How can an antibody grip a site where nonpolar side chains lie among exposed backbone groups and lysines? Burying the first is rewarding, but the others need polar partners or access to water. This is the problem posed by a DUF493 family protein from an unclassified Halobacteriovorax.

Target sequence: MVTELEEFKALLDDQYTWPAPYLFKFIVPKEELKTLETLVEGNQITEKPSKHGKYIAVSFTAVCNSSDIVLDMYKKVSTIPGILSL

Starting antibody Fv: VH: EVQLVQSGAEVKKPGSSVKVSCKASGYNALISTYHWVRQAPGQGLEWIGYIDAIFGKTKYAQKFQGRVTLTSDKSTSTAYMELSSLRSEDTAVYYCARLTLDTIEEIVWGQGTTVTVSS VL: DIQMTQSPSSLSASVGDRVTITCRASEHIDDDLSWYQQKPGKVPKLLIYNADSLVEGVPSRFSGSGSGTDFTLTISSLQPEDVATYYCQHFDPLLWTFGQGTRLEIK

This is the structural model for those sequences.
Amino acid sequence: MVTELEEFKALLDDQYTWPAPYLFKFIVPKEELKTLETLVEGNQITEKPSKHGKYIAVSFTAVCNSSDIVLDMYKKVSTIPGILSL
Amino acid sequence: EVQLVQSGAEVKKPGSSVKVSCKASGYNALISTYHWVRQAPGQGLEWIGYIDAIFGKTKYAQKFQGRVTLTSDKSTSTAYMELSSLRSEDTAVYYCARLTLDTIEEIVWGQGTTVTVSS
Amino acid sequence: DIQMTQSPSSLSASVGDRVTITCRASEHIDDDLSWYQQKPGKVPKLLIYNADSLVEGVPSRFSGSGSGTDFTLTISSLQPEDVATYYCQHFDPLLWTFGQGTRLEIK
Repeated sequence: MVTELEEFKALLDDQYTWPAPYLFKFIVPKEELKTLETLVEGNQITEKPSKHGKYIAVSFTAVCNSSDIVLDMYKKVSTIPGILSL
Repeated sequence: EVQLVQSGAEVKKPGSSVKVSCKASGYNALISTYHWVRQAPGQGLEWIGYIDAIFGKTKYAQKFQGRVTLTSDKSTSTAYMELSSLRSEDTAVYYCARLTLDTIEEIVWGQGTTVTVSS
Repeated sequence: DIQMTQSPSSLSASVGDRVTITCRASEHIDDDLSWYQQKPGKVPKLLIYNADSLVEGVPSRFSGSGSGTDFTLTISSLQPEDVATYYCQHFDPLLWTFGQGTRLEIK
């Protein structure tokens, strides 16, 4: 049986010709924004703040050399409490 | 833009289960967090829970804990809601919904799936 | 869990009337409050987010106010097409809580 990770990698490889720009999009608690910035070091984050809300929508585009780089990024940020993918 | 298309209406007997699908299409359809909401006839909106297929996170409203399971299939960009031990009060329109990046409060809704529970 | 209580449960008004619907949260929710309009047979439509921010394309007769626990949706001059049920929602990306709804009808 193909693992869930191998399935996702195959989908990425089917949709992209590497290297390619990949758009990462998340919602994070405001207090975790610095943690996210540290984990995605070297990438320029765009923020869409909620007026008074506790959460921030964030995105950045990274040129990824392979689907493994995409998966590594998701693995890194998955440790952030309260993070959701968009 | 993203569109959410849900499976067709279902008629179920009490005690059985139902599994409603929600297929995403359009830009960035592969990755998302999906919320599920239902509305019984003449009643208000009721949040069921969410699933984030990328981070493997789910959360269910207390009322549904133990009876609902949210899953997804990345290969088909489809989210699923399964509700077990059905009773007549589970008769409702079930909606899937996902957030947009433009405003985190803005929601894209599926068209709804009518589930009728009767003997 | 946070509870959202709307008032009134239903209301009838005439075209041109000022209509006010209130929503009370059981806990302080800052400005994390959305208002939805749902017409019969349709999906809910977001009108207002962050308590007072009007969604682009929503008529300016709709407005929202409040913060903390007490919130108000106002229709300054009711139009026939405003017949709907209105819901408040505490918005949290991890947890949605809806009020029970307010049915609005034309006399």

Binder residues carry H: for the heavy chain or L: for the light chain, and unprefixed residues belong to the target. Numbering is sequential along each chain. Each mutant is compared with the parent, the best design so far. All structures and outcomes are computed rather than measured, so they may be mistaken.

What happens to binding when the binder carries L:Leu94→Trp? This CDR-L3 leucine rests against Tyr55 and Leu84.

Result: Binding probably improves, and this mutant becomes the parent. Tryptophan keeps both contacts, adds Ile27, Val28, Pro29 and Gly82, and hydrogen-bonds to the Gly82 backbone. Its broad ring and NH donor seem to suit a nonpolar patch with a polar rim.

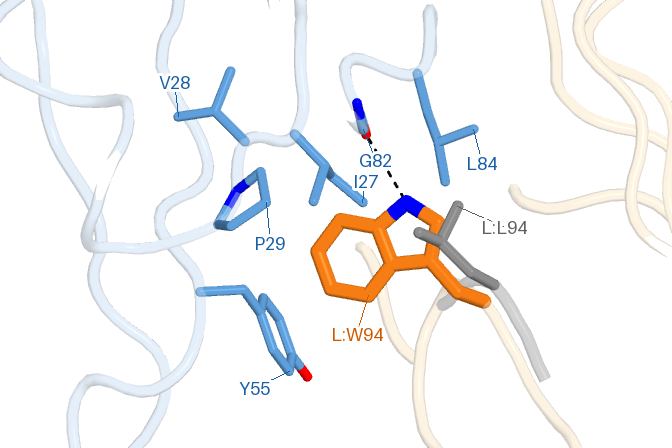
L:Leu94→Trp, with the old side chain gray, the new one orange, and target residues including Ile27, Tyr55, Gly82 and Leu84 blue. These views use one predicted model apiece and draw its polar contacts as dashes; the text goes by what most predictions agree on, which may be fewer bonds.

Does L:Pro93→Ser reduce predicted affinity? The proline, also in CDR-L3, lies against Ile27 and Tyr55.

Result: Yes, it is expected to reduce it, so proline stays. Serine makes a backbone hydrogen bond with Tyr55, but the packing disappears and the pose shifts. Proline may supply both nonpolar contact and a useful loop shape.

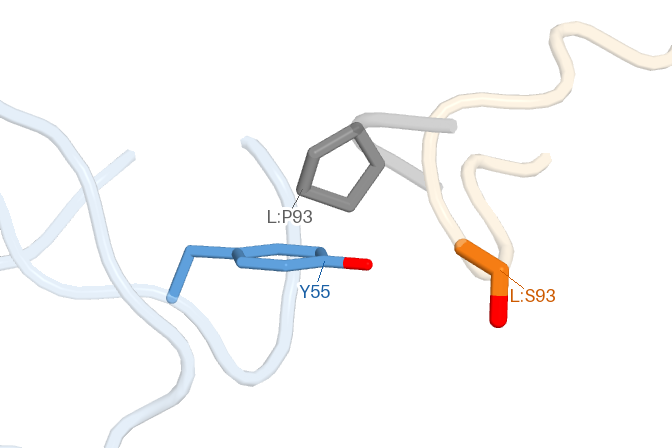
L:Pro93→Ser beside Tyr55, with the old binder overlaid on the new pose.

What verdict would you give H:Ser32→Thr? This CDR-H1 serine only grazes Ser85 and Leu86.

Result: Neutral; predicted binding is flat, and the parent stands. Threonine sits more closely against both residues, but one extra methyl group apparently adds little.

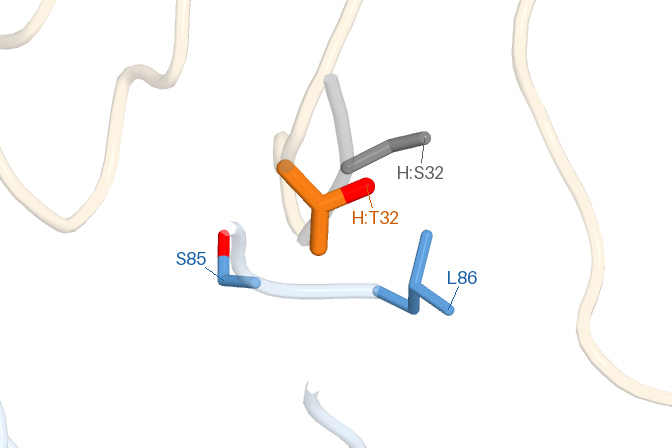
H:Ser32→Thr beside Ser85 and Leu86.

Could H:Leu99→Phe weaken the interaction? The leucine, in CDR-H3, contacts Leu86.

Result: Unlikely; it is predicted to stay similar, and leucine remains. Phenylalanine keeps Leu86 and reaches Ile27, while H:Leu101 loses its packing against Lys25 and Leu86. Gain and loss may cancel.

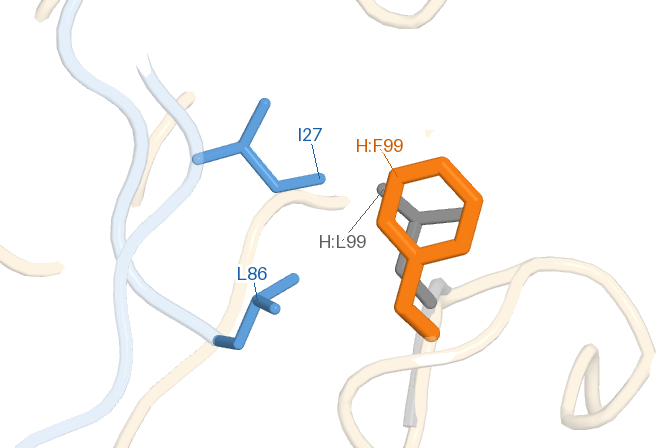
H:Leu99→Phe with Ile27 and Leu86.

What happens to binding with H:Leu101→Ile? The leucine touches Lys25 and Leu86 and shares a backbone hydrogen bond with Lys25.

Result: Binding probably stays level, leaving the parent unchanged. Isoleucine keeps both interactions with Lys25 but lets go of Leu86, suggesting that this contact matters little.

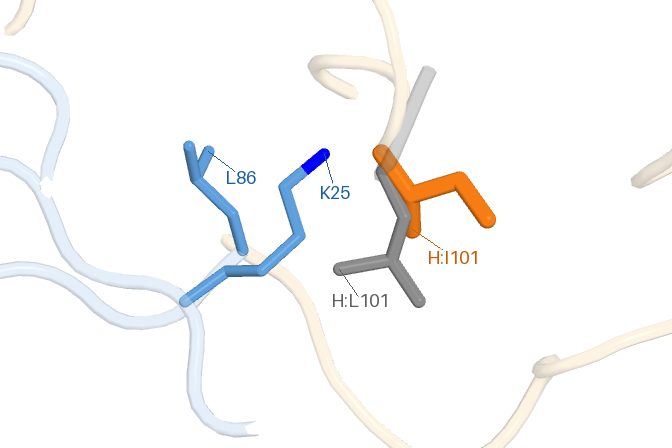
H:Leu101→Ile with Lys25 and Leu86.

Does H:Thr100→Ile reduce predicted affinity? This CDR-H3 threonine just brushes Leu86.

Result: No, computed affinity is about the same, and threonine stays. Isoleucine hardly reaches Lys25 and Leu86, while H:Leu101 and H:Ile104 lose some packing. The added nonpolar surface seems to find little to cover.

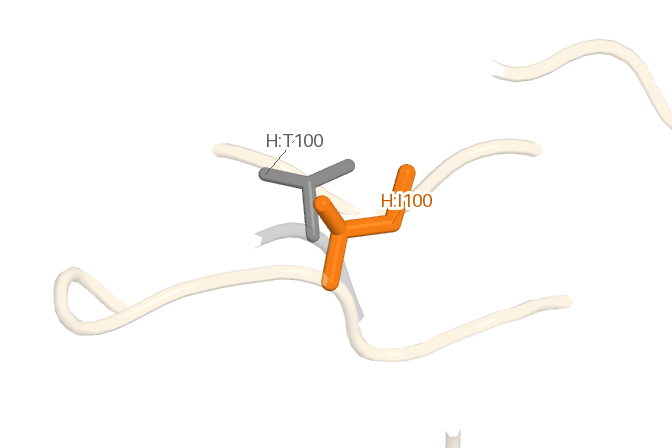
H:Thr100→Ile, with no target residue close enough to draw.

What verdict would you give H:Asp52→His? This CDR-H2 aspartate contacts Leu84 and Ser85, hydrogen-bonding to the serine's backbone and side chain.

Result: Strongly unfavourable; predicted binding falls sharply, and aspartate is kept. Histidine preserves the packing and backbone bond but loses the bond to the hydroxyl. H:Thr33 also loses a bond to the Ser85 backbone, and H:Ile54 parts from Tyr74 and Ser85. Despite new contacts elsewhere, the bulkier ring probably disrupts a network fitted to a compact carboxylate.

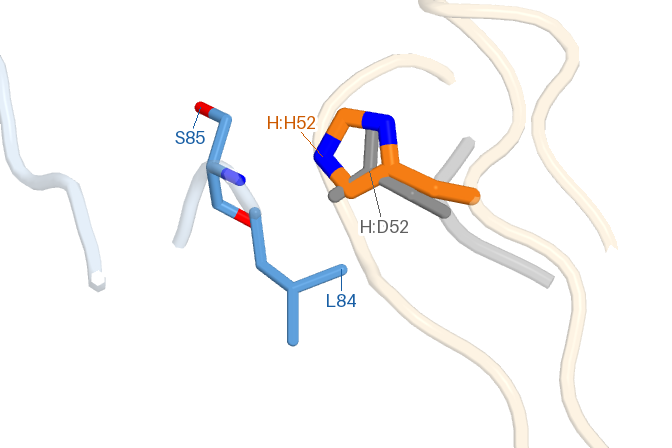
H:Asp52→His beside Leu84 and Ser85.

Could L:Asp30→Asn weaken the interaction? This CDR-L1 aspartate touches His52 and forms a salt bridge with Lys54.

Result: Unlikely; modelled binding stays similar, so the parent holds. Asparagine keeps only His52, and L:Asp32 also loses its bridge to Lys54. Such charge pairs may be worth little where water competes for them.

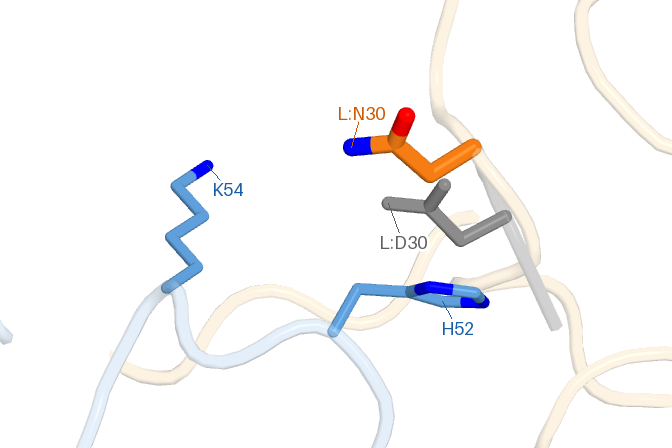
L:Asp30→Asn with His52 and Lys54.

What happens to binding when the binder carries H:Leu30→Arg? This CDR-H1 leucine leans on the helical residues Phe8 and Leu11.

Result: Binding probably improves, and the mutation joins L:Trp94 in the new parent. Arginine trades that packing for hydrogen bonds to Tyr74 and the backbones of Leu23 and Leu86. Its long side chain likely delivers donors to carbonyls that leucine cannot satisfy.

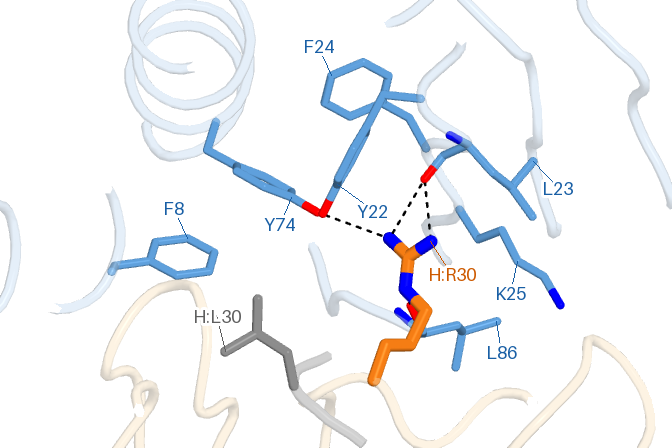
H:Leu30→Arg among target residues including Phe8, Leu23, Tyr74 and Leu86.

Does H:Leu101→Asp reduce predicted affinity? In the current parent, this leucine only skims Lys25 and Leu86.

Result: No, it is expected to leave it much as is, and leucine stays. Aspartate makes a backbone hydrogen bond with Lys25 but no salt bridge. Since isoleucine is also neutral, side-chain identity seems unimportant here.

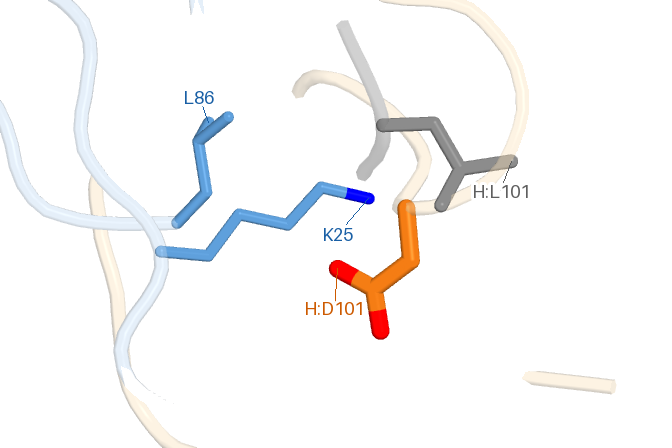
H:Leu101→Asp with Lys25 and Leu86.

What verdict would you give L:Trp94→Met? The tryptophan spans Ile27, Val28, Pro29, Tyr55, Gly82 and Leu84 and bonds to the Gly82 backbone.

Result: Unfavourable; predicted binding goes down, so tryptophan remains. Methionine touches only Tyr55, Gly82 and Leu84, with no hydrogen bond. Like leucine, it is nonpolar but lacks the indole's breadth and donor, which probably explains the loss.

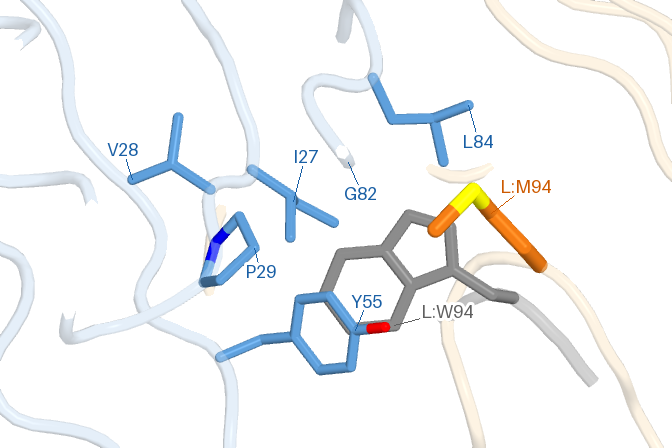
L:Trp94→Met with Ile27, Val28, Pro29, Tyr55, Gly82 and Leu84.

Could H:Ile104→Leu weaken the interaction? This CDR-H3 isoleucine has no consistent target contact in the parent.

Result: Unlikely; it is predicted to stay similar, and the parent is retained. Leucine meets Ser50, Tyr55 and Ala57, so the contacts do not explain the lack of gain.

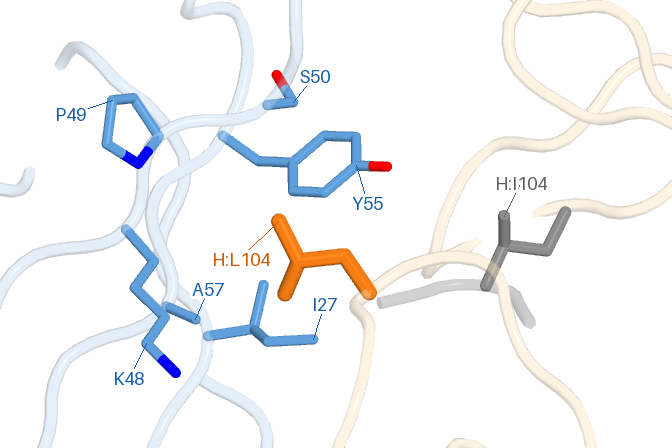
H:Ile104→Leu near target residues including Ser50, Tyr55 and Ala57.

What happens to binding with H:Asp102→Lys? The aspartate, also in CDR-H3, makes only glancing contact with Lys48.

Result: Binding probably stays level, and aspartate is kept. Lysine scarcely reaches Lys25, while H:Ser75 picks up Glu7 and H:Arg30 loses its bond to Tyr74. The position seems too loosely engaged for charge to matter.

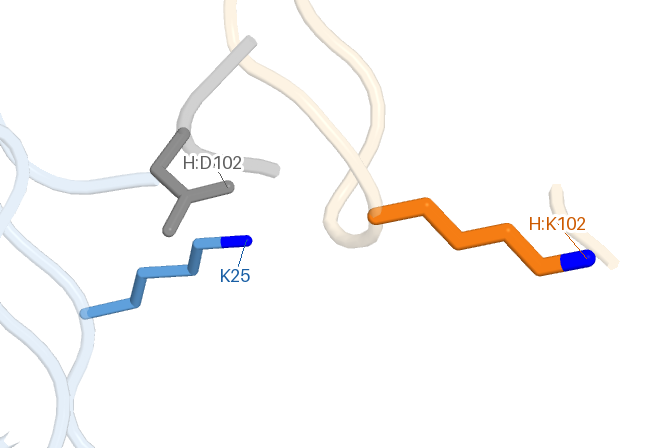
H:Asp102→Lys near Lys25, with the old binder overlaid on the new pose.

Does L:Ile29→Arg reduce predicted affinity? This CDR-L1 isoleucine lies just within reach of Lys54.

Result: No, computed affinity hardly moves, and the parent stands. Arginine finds no lasting partner, presumably leaving its donors unused. Nearby, Lys51 exchanges its contacts with L:Asp31 for a backbone hydrogen bond with L:Asn50.

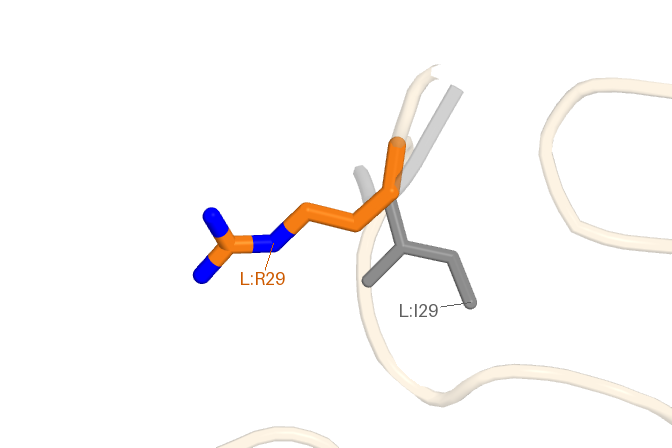
L:Ile29→Arg, with no target residue close enough to draw.

What verdict would you give H:Thr33→Asn? This CDR-H1 threonine bonds to the Ser85 backbone through both its own backbone and its side chain.

Result: Neutral; predicted binding is flat, and threonine stays. Asparagine loses the backbone-to-backbone bond but keeps a side-chain bond and settles against Leu84, which may compensate.

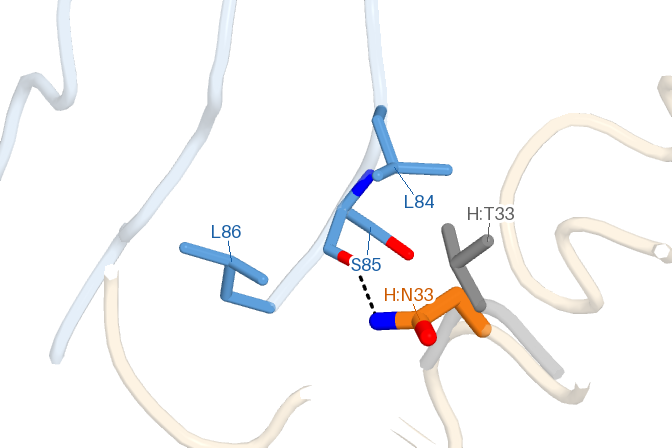
H:Thr33→Asn with Leu84, Ser85 and Leu86.

Could H:Lys57→Leu weaken the interaction? This CDR-H2 lysine donates hydrogen bonds to the backbones of Ser78 and Ile80.

Result: Unlikely; modelled binding stays similar, and lysine remains. Leucine loses both bonds and merely brushes Ile83. Bonds from a flexible lysine may barely repay the cost of ordering and desolvating it.

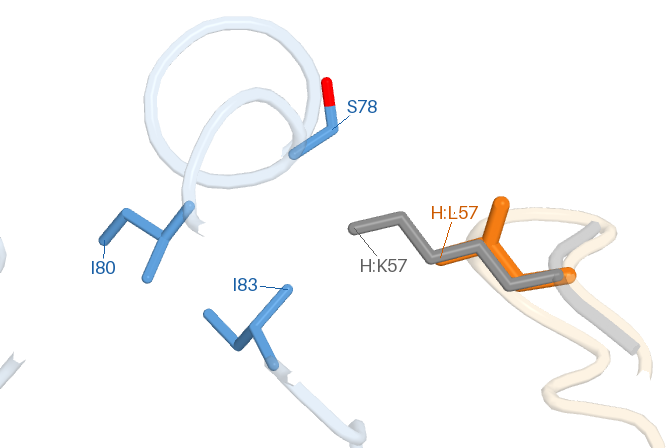
H:Lys57→Leu with Ser78, Ile80 and Ile83.

The best design overall carries H:Leu30→Arg/L:Leu94→Trp. It is predicted to bind far better than the starting antibody, and its interface is modelled with confidence.

Final sequence: VH: EVQLVQSGAEVKKPGSSVKVSCKASGYNARISTYHWVRQAPGQGLEWIGYIDAIFGKTKYAQKFQGRVTLTSDKSTSTAYMELSSLRSEDTAVYYCARLTLDTIEEIVWGQGTTVTVSS VL: DIQMTQSPSSLSASVGDRVTITCRASEHIDDDLSWYQQKPGKVPKLLIYNADSLVEGVPSRFSGSGSGTDFTLTISSLQPEDVATYYCQHFDPWLWTFGQGTRLEIK

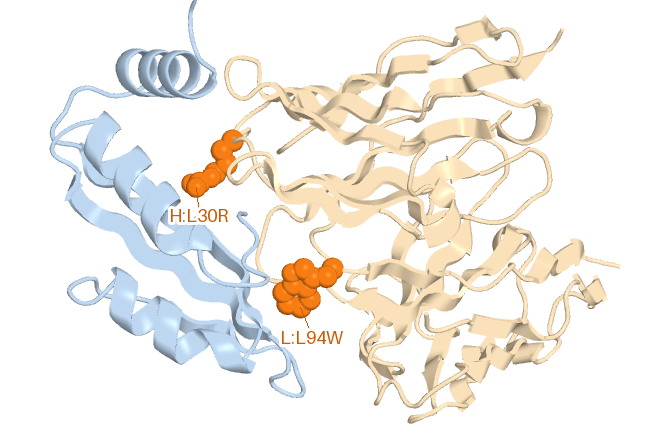
The final complex, with the target pale blue, the binder pale orange, and the side chains from H:Leu30→Arg/L:Leu94→Trp as orange spheres.

The predictions favour a binder that combines nonpolar packing with hydrogen bonds to the target's backbone, especially near its C-terminus. They call for a broad aromatic donor at L:Trp94 and a long donor at H:Arg30, whose backbone bonds seem to matter more than its bond to Tyr74. They also favour a compact acceptor facing Ser85 at H:Asp52 and a rigid nonpolar ring at L:Pro93. H:Tyr50, H:Ile54 and H:Phe55 cover the surface around Phe8, Phe26, Tyr74 and Leu84, although no mutant tests their contribution.

The predictions argue against histidine in place of H:Asp52, serine in place of L:Pro93, and smaller nonpolar residues in place of L:Trp94. The CDR-H3 substitutions and peripheral charge changes tried here offer no expected gain, so the priority is to preserve the network around Ser85 and keep the Ile27, Tyr55 and Leu84 patch covered.